# Side-chain preferences of a minibinder against the FdxN element excision controlling factor protein

A loop glutamate stands out at the binding site of the FdxN element excision controlling factor protein from Cyanobacteriota, where it meets a strand, a loop and a helix of a 66-residue minibinder. All structures and binding effects described here are predicted by computation, and none has been measured.

Target sequence: MDRVSEYRQIICQFLKDFSKDDPDARLIFDKERDRYLVLHSGWRNDYRFYGCAIHLDLIDGKVWIQQNSTEVMVDRDLEKLGVSPKDIILGFRSPEVRERLAALR

Starting binder sequence: SEGKTYKIKVRAFKHHGKNFYYVDIYDGDEHLRQDLFQASSLEEMVAYYRNPDLVGYTVELVEVIQ

The glutamate is target Glu71, and the binder's third strand pairs with the backbone of its loop. The binder's first two strands lie against target His40, Arg44, Phe49 and an acidic loop containing Asp22 and Asp24, while its helix reaches target Arg93. Each mutant is made from, and compared with, the working design, meaning the best sequence up to that point.

## 1. Mutant V55T

With V55T, predicted binding holds steady. Binder Val55 sits in a loop and only grazes target Arg93; threonine, similar in size but polar, brushes both Phe92 and Arg93. Such light contact probably discriminates little between them, and valine is retained.

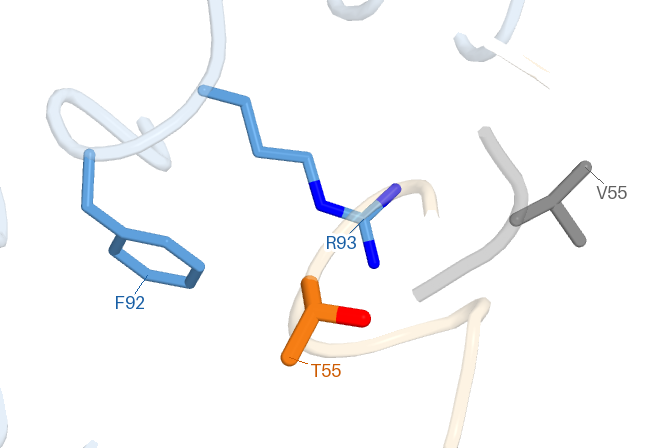
V55T beside target Phe92 and Arg93, with the old binder laid onto the new pose, the old side chain in gray, the new in orange and target residues in blue. Throughout, dashed lines are the polar contacts of just the one model drawn; the text goes by what most predictions agree on, which may be fewer bonds.

## 2. Mutant S40N

After S40N, the binder is expected to bind more loosely. Binder Ser40, in the loop after the third strand, hydrogen-bonds to target Glu71 through both backbone and side chain. The mutant cannot be placed reliably on the target, so it is only an inference that the longer amide fits this arrangement poorly. Serine stays.

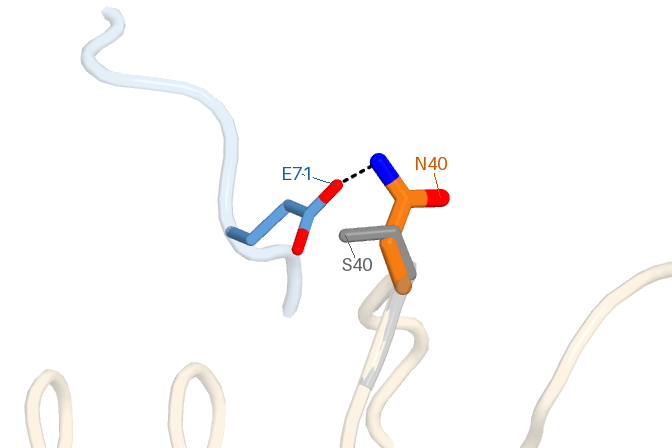
S40N beside target Glu71.

## 3. Mutant Q38A

For the binder carrying Q38A, computed association is on par with the working design. Alanine gives up the packing of binder Gln38 against target His40 but preserves the third strand's backbone hydrogen bonds to target Ser69 and Glu71. Binder Lys18 may compensate, exchanging its packing on target Asp22 for a salt bridge and hydrogen-bonding to His40. The edit is not kept.

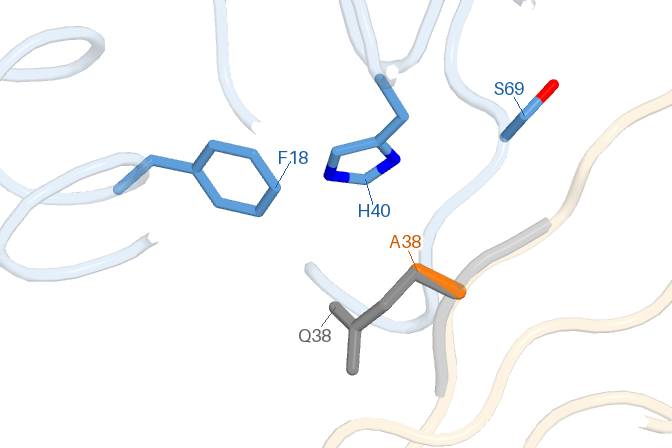
Q38A with target Phe18, His40 and Ser69.

## 4. Mutant E44R

The E44R mutant is predicted to engage the target more strongly than the working design. Binder Glu44, on the helix, rests against target Glu71 and so brings like charges together. Arginine keeps the packing and forms a salt bridge instead, while the backbone of binder Pro52 gains a hydrogen bond to target Arg93. More compatible charges are the likely explanation, and E44R is carried forward.

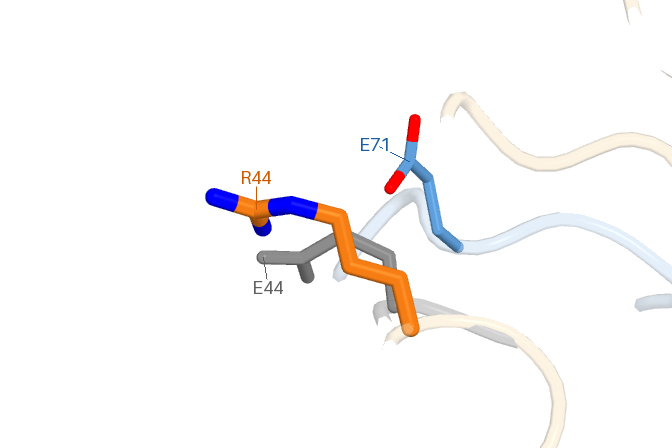
E44R beside target Glu71.

## 5. Mutant R44N

Carrying R44N, the binder is expected to attach about as firmly as before. Asparagine replaces the salt bridge to target Glu71 with a hydrogen bond, and the bond from binder Pro52 to target Arg93 disappears. Since a neutral residue serves about as well, the earlier gain probably owes more to removing repulsion than to adding a positive charge. The working design keeps arginine.

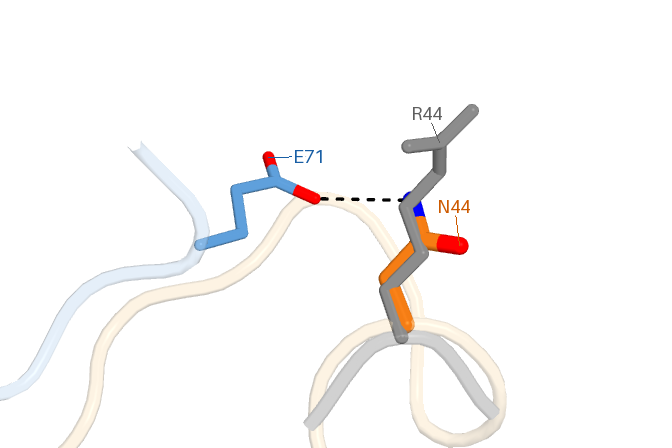
R44N beside target Glu71.

## 6. Mutant F13E, F37H

With F13E and F37H together, predicted binding weakens sharply. Binder Phe13, on the first strand, lies against target Arg44 and Phe49, and binder Phe37, on the third, covers target Ser69, Thr70 and Glu71. Making both more polar plausibly sacrifices packing, but there is no dependable model of the complex, and the two effects cannot be separated. Both edits are dropped.

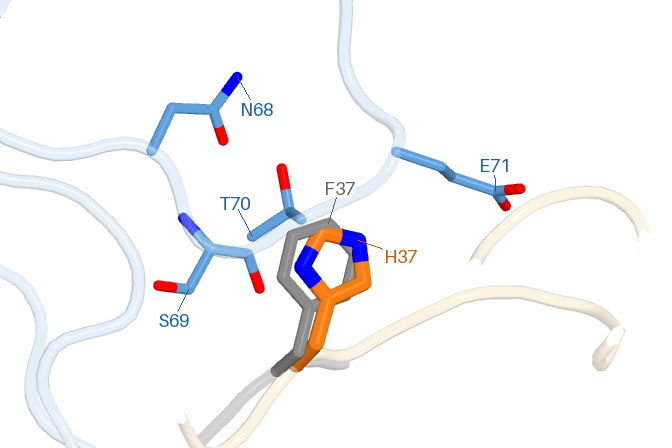
F37H with target Asn68, Ser69, Thr70 and Glu71.

## 7. Mutant S40Y

After S40Y, the binder is predicted to bind far more loosely. Tyrosine leans on target Glu71 but makes neither the backbone nor the side-chain hydrogen bond of binder Ser40. Together with S40N, this suggests that polarity alone is insufficient and that the loop needs a small donor close to its backbone. Serine again stays.

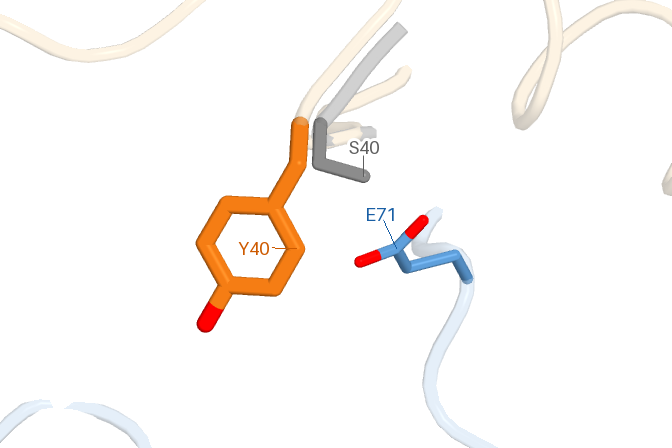
S40Y beside target Glu71.

## 8. Mutant Y48L

For the binder carrying Y48L, modelled association roughly matches that of the working design. Binder Tyr48, on the helix, hydrogen-bonds to the backbone of target Asn68. Leucine has no hydroxyl and settles against target Glu71 instead, perhaps an even exchange. Tyrosine is retained.

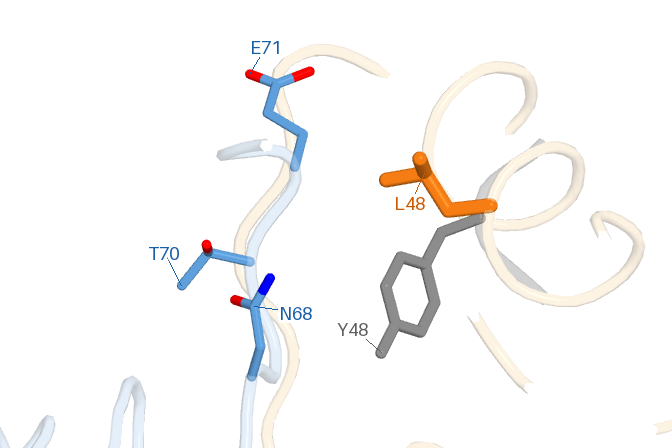
Y48L with target Asn68, Thr70 and Glu71.

## 9. Mutant K14Y

The K14Y mutant is computed to engage the target about as strongly as the working design. Binder Lys14, on the first strand, scarcely reaches target Arg44, and tyrosine finds no lasting contact, suggesting a peripheral position. Hydrogen bonds from binder His15 to target Asp24 and from binder Pro52 to target Arg93 lapse, while binder His16 gains packing against Asp24. Lysine stays.

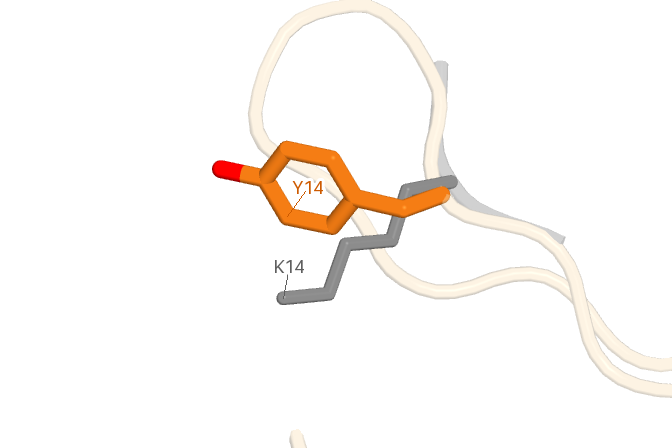
K14Y, with no target residue near enough to be drawn.

## 10. Mutant F13E, D53E

Carrying F13E and D53E, the binder is expected to attach much less firmly. In the working design, Phe13 rests on target Arg44 and Phe49, and the backbone of helix residue Asp53 bonds to target Arg93; the mutant's contacts are too uncertain to describe. Both mutants containing F13E fare very poorly, which casts suspicion on replacing that ring with a charge, although neither isolates the edit. The pair is discarded.

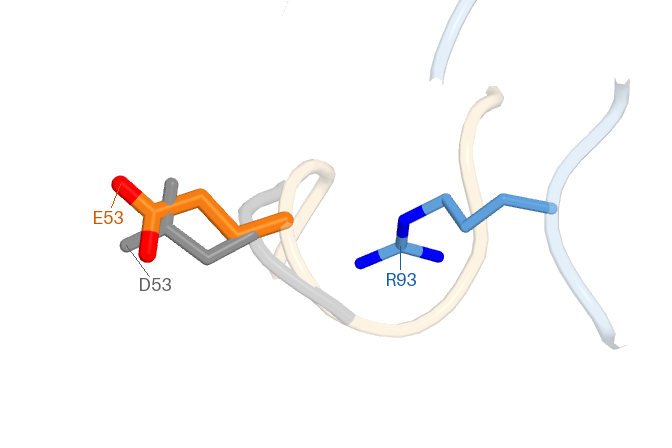
D53E beside target Arg93.

## 11. Mutant E2F, K18R

With E2F and K18R, predicted binding improves. In the binder's N-terminal loop, Glu2 only skims target Arg100, whereas phenylalanine makes hydrophobic contact with target Val97. On the second strand, binder Arg18 keeps lysine's packing against target Asp22 and adds a salt bridge to it, along with a hydrogen bond to the backbone of target Asp21. Its broad guanidinium group is well suited to such an acidic loop. Either edit could account for the gain, which comes although binder Pro52 loses its bond to target Arg93. Both are carried forward.

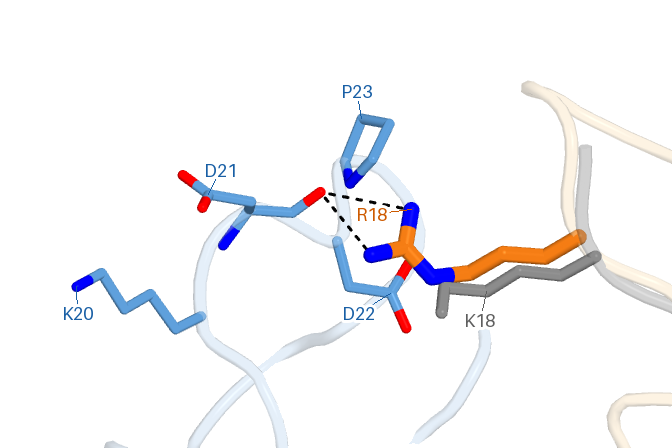
K18R with target Lys20, Asp21, Asp22 and Pro23.

## 12. Mutant P52E

After P52E, the binder is predicted to bind much more tightly. Binder Pro52, on the helix, has no persistent target contact in the working design. Glutamate forms salt bridges with target Arg76 and Arg93, lies against Met73 and hydrogen-bonds to Arg93 through its backbone, a bond that binder Asp53 loses. Binder Tyr48 also trades its bond to the backbone of target Asn68 for one to the side chain, and gains packing on Asn68 and Met73. Placing an acid between two arginines probably explains much of the gain, though removing proline from a helix may contribute. P52E joins the working design.

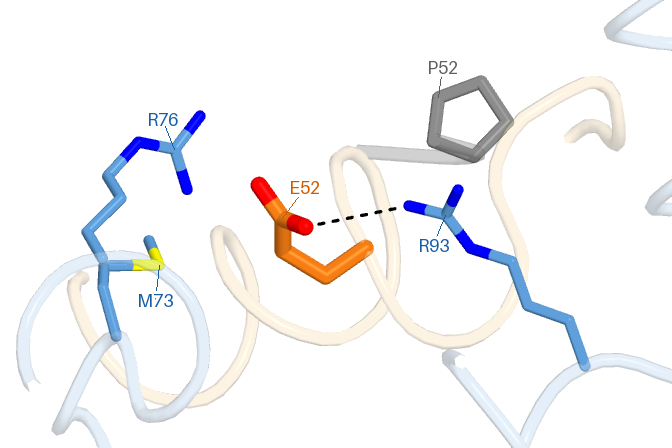
P52E with target Met73, Arg76 and Arg93, the old binder laid onto the new pose.

## 13. Mutant R18M, F37Y

For the binder carrying R18M and F37Y, computed association is disfavored relative to the working design. Uncharged methionine loses the salt bridge to target Asp22 and the hydrogen bond to Asp21, leaving only faint contact with Asp22. Binder Tyr37 still covers target Ser69 and Thr70 and bonds to the Thr70 backbone, but no longer rests on Glu71. Among other shifts, binder His15 loses its bond to the backbone of target Trp43. The lost charge pair is a plausible cause, but neither edit is tested alone, and neither is kept.

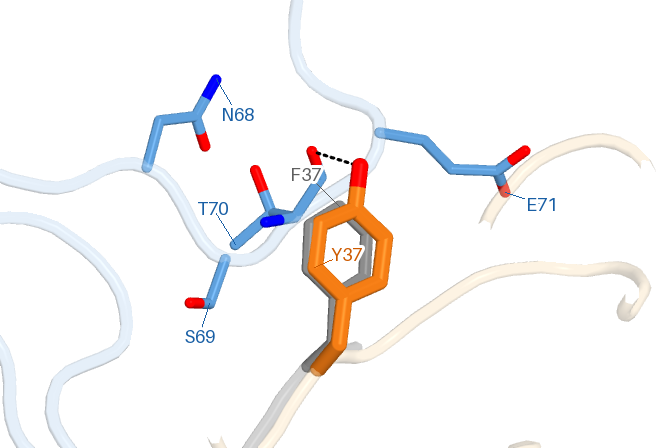
F37Y with target Asn68, Ser69, Thr70 and Glu71.

## 14. Mutant F37S

The F37S mutant is predicted to engage the target about as strongly as the working design. Where binder Phe37 spans target Ser69 to Glu71, serine touches only Ser69 and hydrogen-bonds to its backbone. The ring thus appears dispensable, which hints that F13E and R18M drove the losses in their pairs, without clearing histidine or tyrosine here. Phenylalanine remains.

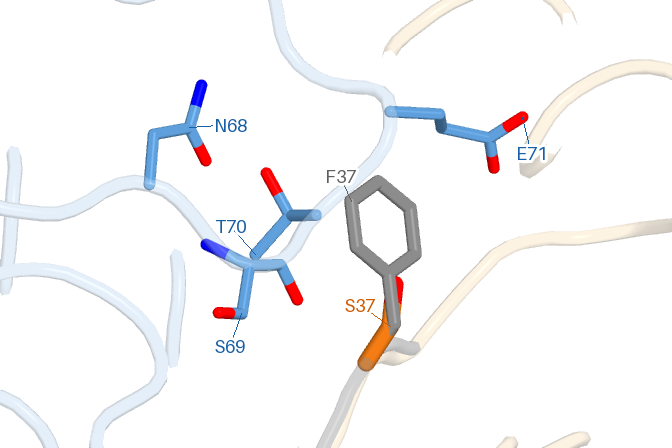
F37S with target Asn68, Ser69, Thr70 and Glu71.

## 15. Mutant F20Y

Carrying F20Y, the binder is expected to attach with similar firmness. At this second-strand position either ring lies against target His40, and the added hydroxyl finds no hydrogen-bonding partner on the target. The edit is not adopted.

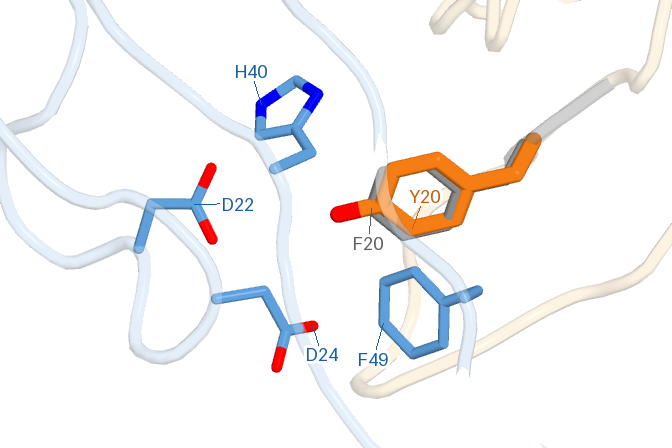
F20Y with target Asp22, Asp24, His40 and Phe49.

## 16. Mutant A39Y

With A39Y, predicted binding weakens greatly. Binder Ala39, on the third strand, sits against target Glu71. Tyrosine keeps that contact and adds packing on target Thr70 and a bond to its backbone. However, binder Gln38 loses its backbone pairing with Glu71, and binder Phe37 loses its packing on Thr70 and Glu71. The bulky ring seems to pry the strand from the target loop, and alanine is retained.

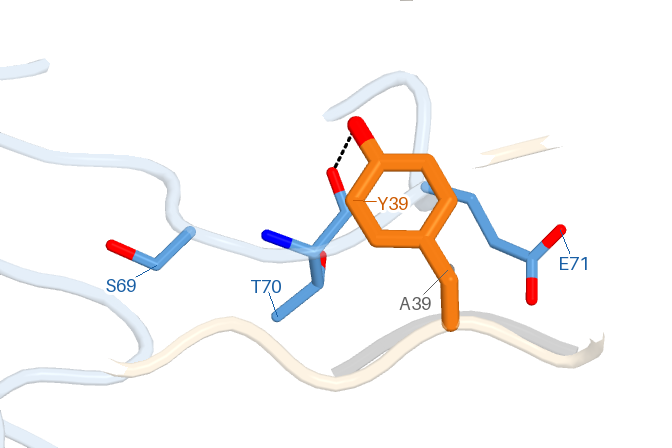
A39Y with target Ser69, Thr70 and Glu71.

## The resulting design and what the target favors

The best design overall is mutant 12, which carries E2F, K18R, E44R and P52E. It is predicted to bind far better than the start, and its interface is modelled with confidence.

Final binder sequence: SFGKTYKIKVRAFKHHGRNFYYVDIYDGDEHLRQDLFQASSLERMVAYYRNEDLVGYTVELVEVIQ

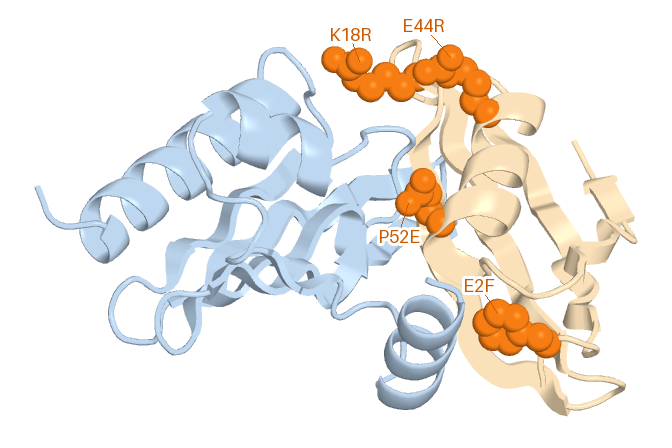
The whole final complex, with the target in pale blue, the binder in pale orange and side chains that differ from the start as orange spheres.

The predictions favor a binder whose third strand pairs closely with the backbone of target Ser69 and Glu71, with a small residue at binder position 39 and serine at 40. Around this core they favor complementary chemistry: glutamate at 52 for target Arg76 and Arg93, arginine or asparagine at 44 for target Glu71, and probably arginine at 18 for target Asp22. Phenylalanine at 13, against target Arg44 and Phe49, and at 2, against target Arg100 in the final model, is supported only by paired edits. Binder His15, His16, Tyr22 and Leu36 also line the interface but are untested.

Binder positions 14, 20, 37, 38, 48 and 55 each tolerate a substitution with little predicted effect. The predictions argue against an acid facing target Glu71, probably against one at binder position 13, and strongly against a bulky ring at 39 or 40, where it appears to disrupt hydrogen bonding to the target loop.